One lysine stood out on the target, a DUF1090 domain-containing protein from Comamonadaceae. It projected from a helix into a ring of polar and hydrophobic side chains on our binder, a nanobody.

Here is the target: MKRDSSMTAFTRMLVATATALTFSSMAAAQQADPSECEQKRAGVTAEVEEAKAAGQTDRVRGLERALAEIKVSCTEPGQKAKRDRRVSQKEKDVTKRQHELEEAQRDGNADKIAKRQAKLKEAQDELAAARKK

And the starting nanobody: QVQLQESGGGLVQAGGSLRLSCKASGITTPIFIATWYRQAPGKERELVALIASSGVTSTVDSVKGRFTISRDNVQNTVYLEMNNLKPEDTAVYYCNAELFGEEPDYWGQGTQVTVSS

This is the structural model for those sequences.
């Protein structure tokens, strides 16, 4: 009967709604510790409130100026962009050192080859470090 | 090349004191905002104290009254005076500096502070 299919589908949608609550639990698990920029904003904001309550007008002015600057200079997208630029620069450094090693290999100078190999390793280590941040 | 060099970490007994320093070298513009962070093993990095160019400071509640941030603009050095240290203060301490007119902030390599019972 056609009604049985509709009731079954509707019942499955209600169960899927309960599964969506489980999905909400996964979103709640993404409540990670605040970023460094968020910590700066939150810390200075709390100090502004404390200084206002204490009537410390000069302190409030200094803190509000610092907070305004932090909001411009320290943002999560800005921090990501800085990290991406740093990684990109380190990738270019590795490529440069690879080309320098290839040139030394064509020249056949053993001391130059060894020196360029060390520089390449150093650049690779710096790239790996930049990616972890 | 701008570098932040931290010093003053080490092993200390509970109740003791340490003074951390963060020397900025290679800078062409003054430090605008300096911040100390710390990271204990298995934990996220957390803000400890901040000082702006005006001299105003912010400290987190867990260290308020025990830690004092200060700066010397002539020496381009930022300090963290840590008193009445507790085992829970054990962490790597990092200096962060924002310079006037410069896009990237800078980080030091970190200095270990270990507080034993």
């Amino acid at each position: 009967m056609k009604r049985d299919s509709s009731m079954t589908a509707f019942t499955r949608m209600l169960v899927a709604t309960a599964t969506a609550l489980t999905f909400s639990s996964m979103a709640a698990a993404q409540q990670a510790d605040p970023s460094e920029c968020e910590q700066k904003r939150a810390g200075v904001t709390a100090e502004v409130e404390e200084a206002k309550a204490a009537g410390q007008t000069d302190r409030v002015r200094g803190l509000e100026r610092a907070l305004a600057e932090i909001k411009v200079s320290c943002t999560e997208p800005g921090q990501k962009a800085k990290r991406d630029r740093r990684v990109s620069q380190k990738e270019k450094d590795v490529t440069k050192r690879q080309h320098e090693l290839e040139e030394a290999q064509r020249d056949g100078n053993a001391d130059k080859i060894a020196k360029r190999q060390a520089k390449l390793k150093e650049a690779q280590d710096e790239l790996a470090a930049a990616r972890k941040k | 090349q701008v570098q932040l060099q931290e010093s003053g970490g080490g092993l200390v007994q509970a109740g003791g004191s340490l003074r951390l320093s963060c020397k900025a070298s290679g800078i062409t513009t003054p430090i605008f905002i300096a911040t100390w962070y710390r990271q204990a093993p298995g934990k996220e990095r957390e803000l400890v104290a901040l000082i702006a160019s005006s001299g105003v400071t912010s400290t987190v509640d867990s260290v308020k009254g025990r830690f004092t941030i200060s700066r010397d603009n002539v020496q381009n050095t930022v300090y963290l005076e840590m008193n009445n240290l507790k085992p829970e203060d054990t962490a790597v301490y990092y200096c962060n500096a924002e310079l006037f007119g410069e896009e990237p902030d800078y980080w030091g390599q970190g200095t270990q502070v270990t507080v034993s019972s």

Every structure and outcome here was computed, and none was measured. Numbering runs sequentially along each chain, without an antibody scheme.

## Round 1: T59E

We began with T59E in the binder's CDR2, where threonine made a backbone hydrogen bond to target Glu47. The predicted change in binding was a decrease, so Thr59 stayed. No reliable pose emerged, but two neighbouring glutamates may have repelled each other.

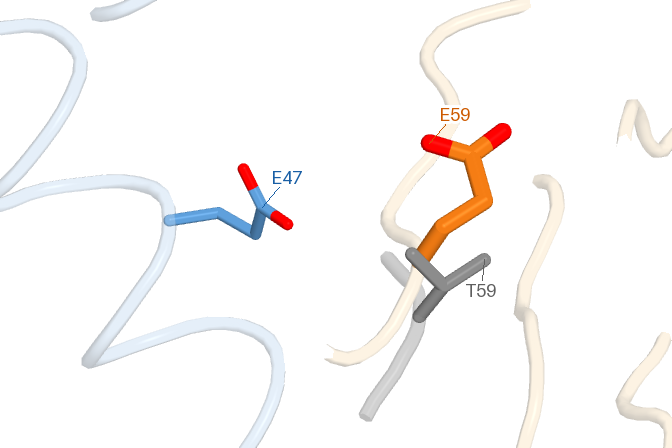
T59E beside target Glu47, with the old side chain gray, the new one orange and target residues blue. Throughout, dashed lines are the polar contacts of just the one model drawn; the text counts only contacts that most of the models share.

## Round 2: L50D and S58I

Also in CDR2, Leu50 rested against the target's Val44 and that central lysine, Lys40. Binder Ser58 touched target Glu47 and hydrogen-bonded to the Gly43 backbone. The variant was expected to bind less tightly than the best design so far, and was dropped. Its pose was uncertain; a buried charge or a crowded isoleucine could have been responsible.

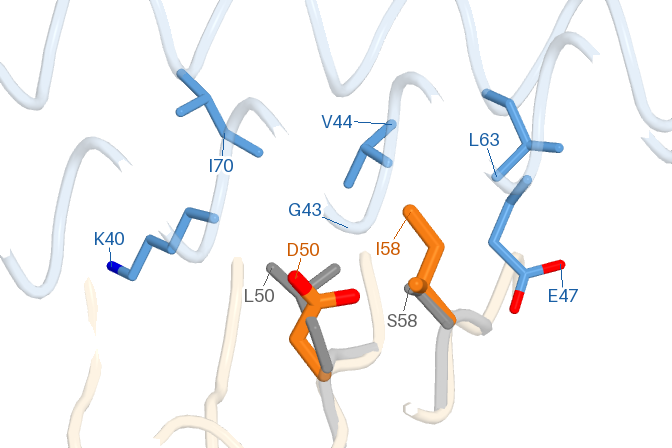
L50D and S58I laid onto the earlier pose, near target Lys40, Gly43, Val44 and Glu47.

## Round 3: S54L and T57S

In the same loop, Ser54 had no steady partner, while Thr57 made a backbone hydrogen bond to target Arg59. The computed effect on binding was neutral, and neither swap was kept. Leu54 reached target Arg65 without evident benefit. Ser57 preserved the bond, presumably because it did not depend on the side chain.

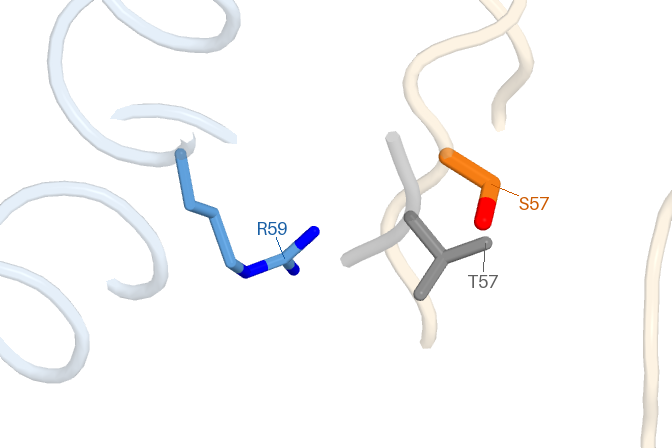
T57S beside target Arg59.

## Round 4: I33L

In CDR1, Ile33 leaned on target Ile70. Now, when it came to I33L, modelled binding got worse, so isoleucine stayed. There was no dependable pose, but since these residues are isomers, shape probably mattered.

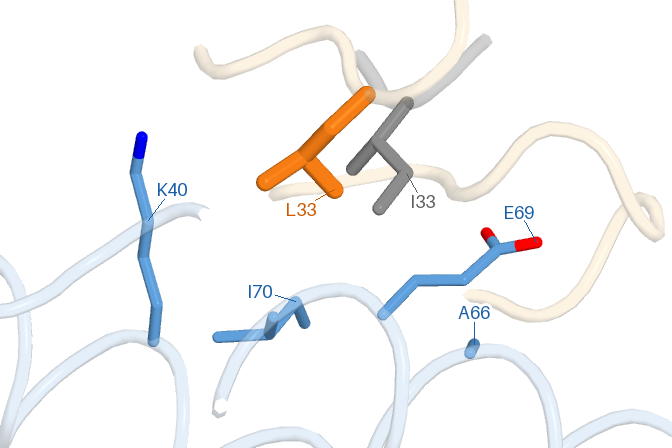
I33L among target Lys40, Ala66, Glu69 and Ile70.

## Round 5: L50Y and E98Y

Tyrosines replaced Leu50, which touched target Lys40 and Val44, and CDR3's Glu98, which formed a salt bridge with target Lys40 and a hydrogen bond with Ser73. Predicted binding showed a decrease, and both swaps were discarded. The pose was unresolved, though added bulk or the lost negative charge could have disturbed the lysine's surroundings.

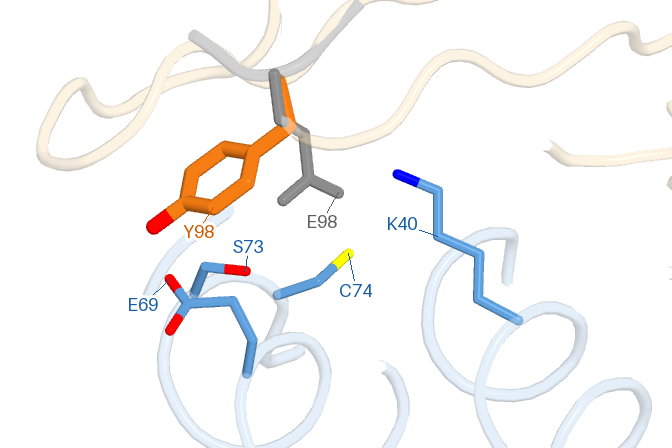
E98Y laid onto the earlier pose, near target Lys40 and Ser73.

## Round 6: P104L

Further along CDR3, Pro104 lay against target Lys82. The P104L variant was expected to bind more tightly, and became the best design so far. Leucine kept that contact, binder Glu103 gained a backbone hydrogen bond to the same lysine, and binder Asp105 gained a salt bridge and backbone bond to target Arg86. Perhaps a freer loop outweighed losses elsewhere, including binder Asn96's bond to target Lys40.

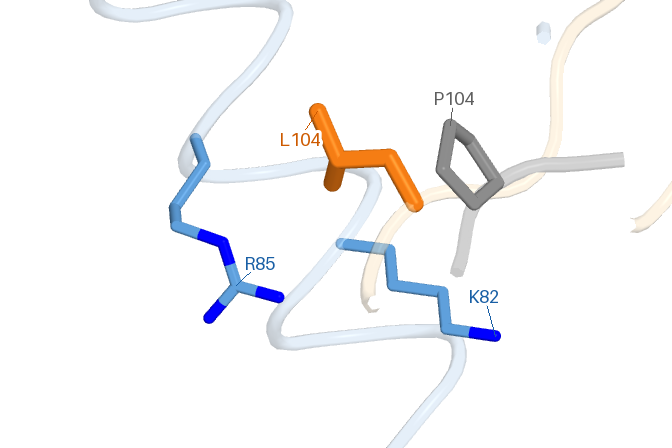
P104L beside target Lys82 and Arg85.

## Round 7: S58G

Binder Ser58 now touched target Val44 and Glu47, still bonding to the Gly43 backbone. The predicted effect of S58G on binding was strongly negative, so serine remained. No trustworthy pose appeared; glycine may have left a gap or loosened the backbone.

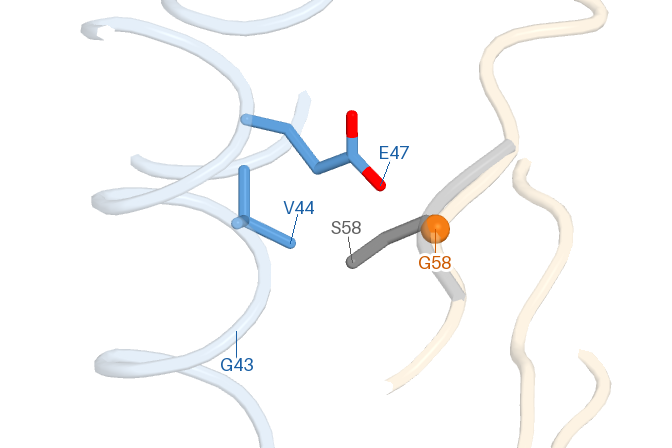
S58G laid onto the earlier pose, near target Gly43, Val44 and Glu47.

## Round 8: L50E and S58L

These swaps replaced that same serine and Leu50, then nestled against target Lys40 and Ile70. For this pair, modelled binding got much worse, and neither was kept. Without a settled pose, we could only suspect a misplaced charge at 50 or excess bulk at 58.

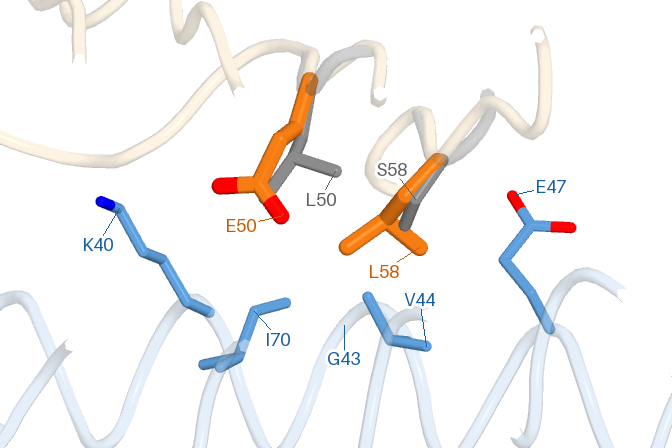
L50E and S58L laid onto the earlier pose, near target Lys40, Val44, Glu47 and Ile70.

## Round 9: F32L and S58A

CDR1's Phe32 touched target Glu69, while Ser58 still faced target Gly43, Val44 and Glu47. The predicted change in binding was an increase, and both swaps were carried forward. Leu32 only grazed target Glu69 and Ser73. Ala58 kept serine's packing without its hydrogen bond, suggesting that the hydroxyl was dispensable. Binder Ile33, Tyr37 and Asn96 regained contacts, while Asp105 let go of target Arg86. Neither swap could be credited alone.

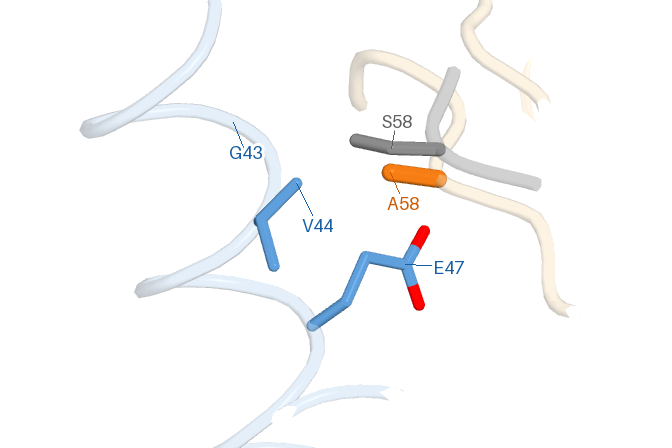
S58A beside target Gly43, Val44 and Glu47.

## Round 10: L32V and A58R

Next, valine replaced the lightly engaged Leu32, and arginine replaced Ala58 against target Val44 and Glu47. The variant was expected to bind far less tightly, and was set aside. Its placement was unclear. Arginine may have been too large despite the nearby acid, though valine could also have hurt.

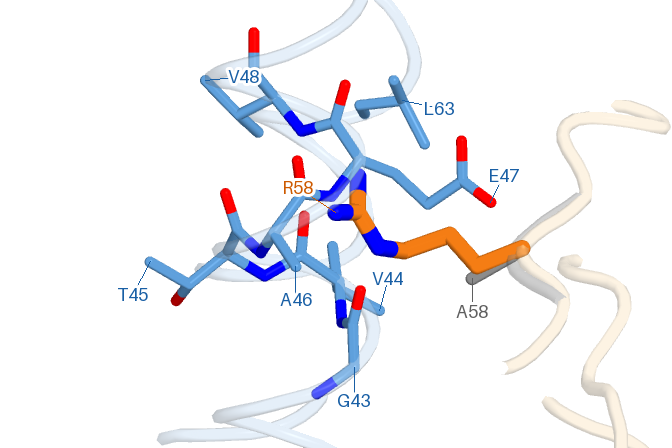
A58R laid onto the earlier pose, near target Gly43, Val44, Glu47 and Leu63.

## Round 11: E102D

CDR3's Glu102 had no lasting contact with the target. The computed effect of E102D on binding was neutral, so glutamate stayed. Aspartate found no partner either, which probably explained the result.

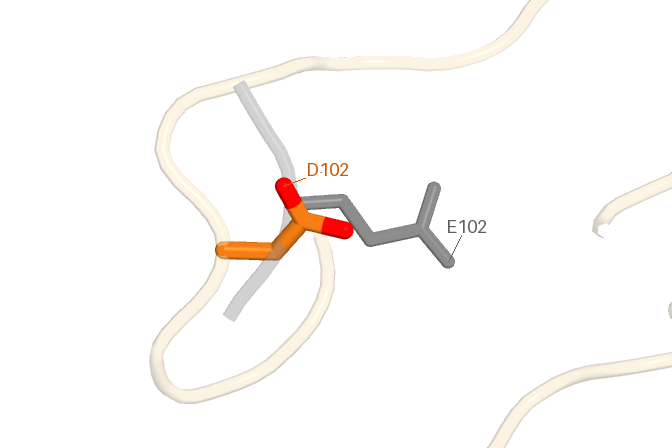
E102D, with no target residue close enough to draw.

## Round 12: L50R and D105L

Binder Leu50 sat against target Lys40 and Val44, while Asp105 in CDR3 merely brushed target Gln79 and Lys82. With these swaps, predicted binding got much worse, and both were dropped. No clear pose emerged. A positive charge beside Lys40 was a plausible cause, but was not tested alone.

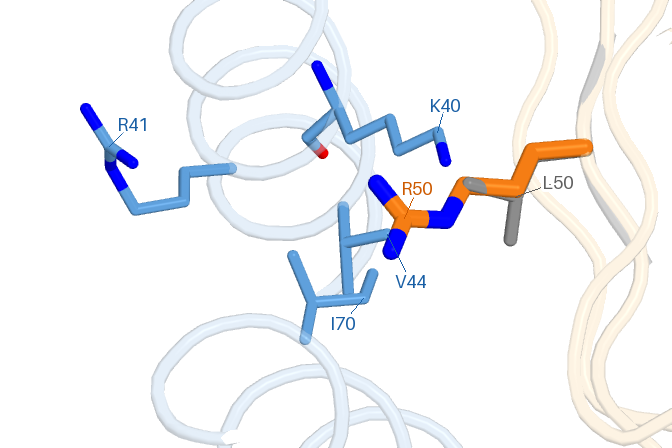
L50R laid onto the earlier pose, near target Lys40, Arg41, Val44 and Ile70.

## Round 13: N96Q and L104I

In CDR3, Asn96 hydrogen-bonded to target Lys40, and Leu104 touched target Lys82. The predicted change in binding was essentially none, and neither swap was adopted. Both new residues kept those contacts, likely because their chemistry was so similar.

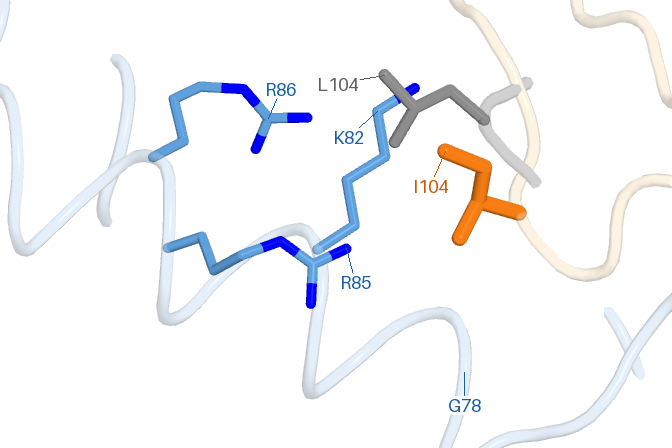
L104I among target Gly78, Lys82, Arg85 and Arg86.

## Round 14: E102D and L104P

Binder Glu102 still lacked a partner, and Leu104 still rested on target Lys82. This variant was expected to bind far more tightly, and became the best design so far. Asp102 formed a salt bridge with target Arg85, and the restored proline touched target Lys82 and Arg83. Binder Glu103 paired with target Arg86, and binder Glu98 reached target Cys74.

Why did this happen, when E102D alone had been neutral and removing proline had once helped? Perhaps, in this changed background, proline held the loop with its acids facing the arginines.

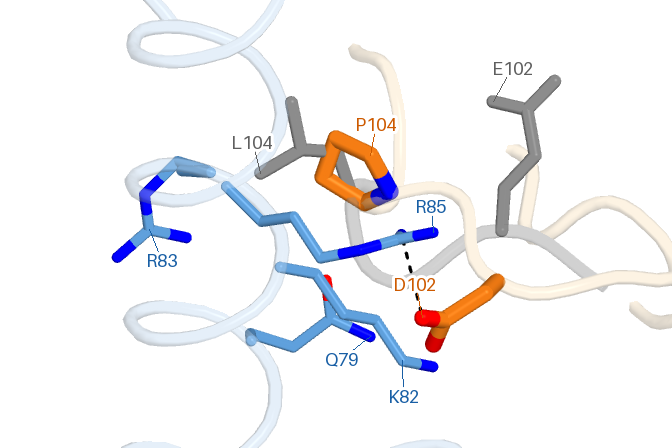
E102D and L104P near target Lys82, Arg83 and Arg85, with the old binder laid onto the new pose.

## Round 15: L50V

Binder Leu50 now spanned target Lys40, Val44 and Ile70. The modelled effect of L50V on binding was strongly negative, so leucine stayed. The pose was uncertain, but valine, although hydrophobic, was probably too short to fill that space.

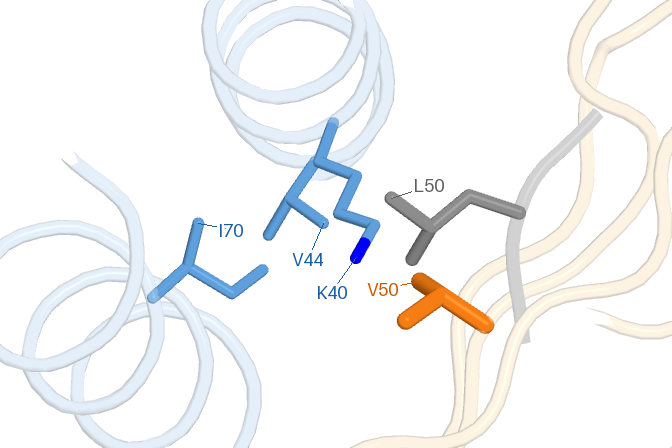
L50V among target Lys40, Val44 and Ile70.

## Round 16: A58V and P104A

Binder Ala58 lay against target Val44 and Glu47, and Pro104 against target Lys82 and Arg83. When it came to this pair, predicted binding got worse, and neither was retained. Val58 added contact with target Gly43, but its neighbour Thr59 lost its bond to target Glu47, and Leu50 left target Ile70. Ala104 scarcely reached Lys82, though binder Asp105 gained a salt bridge there. Crowding in CDR2 or thinner packing in CDR3 could have been responsible.

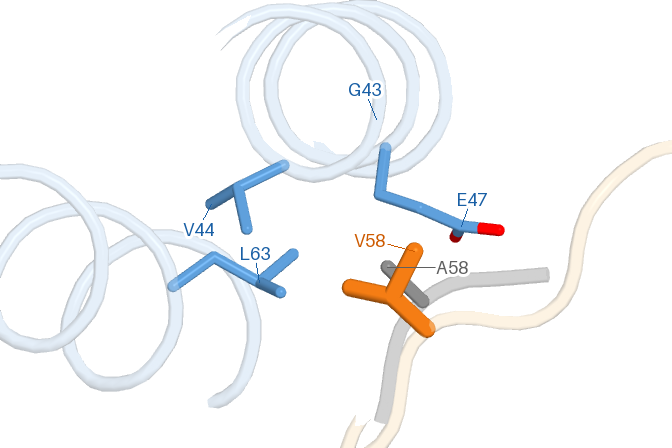
A58V among target Gly43, Val44, Glu47 and Leu63.

## Round 17: D102G and P104A

These swaps replaced Asp102, paired with target Arg85, and the same proline. The computed change in binding was a decrease, and both were discarded. Gly102 had no steady partner, Ala104 only skimmed target Lys82, and binder Glu103 lost target Arg86. Losing both salt bridges probably mattered, though the swaps' shares could not be separated.

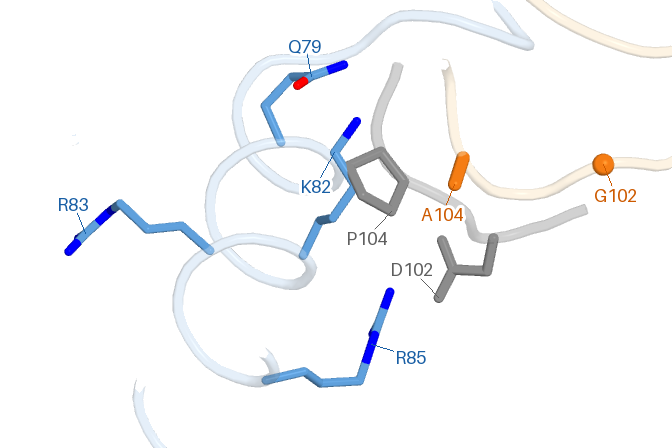
D102G and P104A near target Gln79, Lys82, Arg83 and Arg85.

## The resulting design

The best design overall came from round 14. It differed from the start by F32L, S58A and E102D, and was predicted to bind far better.

Here is its sequence: QVQLQESGGGLVQAGGSLRLSCKASGITTPILIATWYRQAPGKERELVALIASSGVTATVDSVKGRFTISRDNVQNTVYLEMNNLKPEDTAVYYCNAELFGDEPDYWGQGTQVTVSS

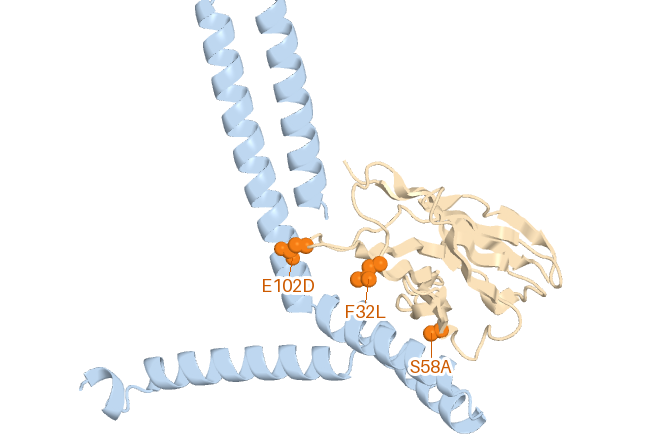
The final complex, with the target pale blue, the binder pale orange and the side chains changed by F32L, S58A and E102D as orange spheres.

So what did this target want? Around its Lys40, Val44 and Ile70, the predictions favored precisely shaped hydrophobic binder residues, leucine at 50 and isoleucine at 33, with an acid at 98 and an amide at 96 meeting the lysine's charge. Position 58 suited a small side chain such as alanine, and 32 accommodated leucine. Facing the target's basic stretch from Lys82 to Arg86, they favored acids at 102 and 103 together with proline at 104. The binder's framework added untested contacts, including Tyr37 and Arg45 with target Glu36, and Lys64 with target Glu47 and Glu50.

The predictions argued against replacing the binder's Leu50, and against leucine at 33, glycine at 58 and glutamate at 59. Less certainly, since the evidence came from paired swaps, they disfavored bulk at 58 and alanine at 104.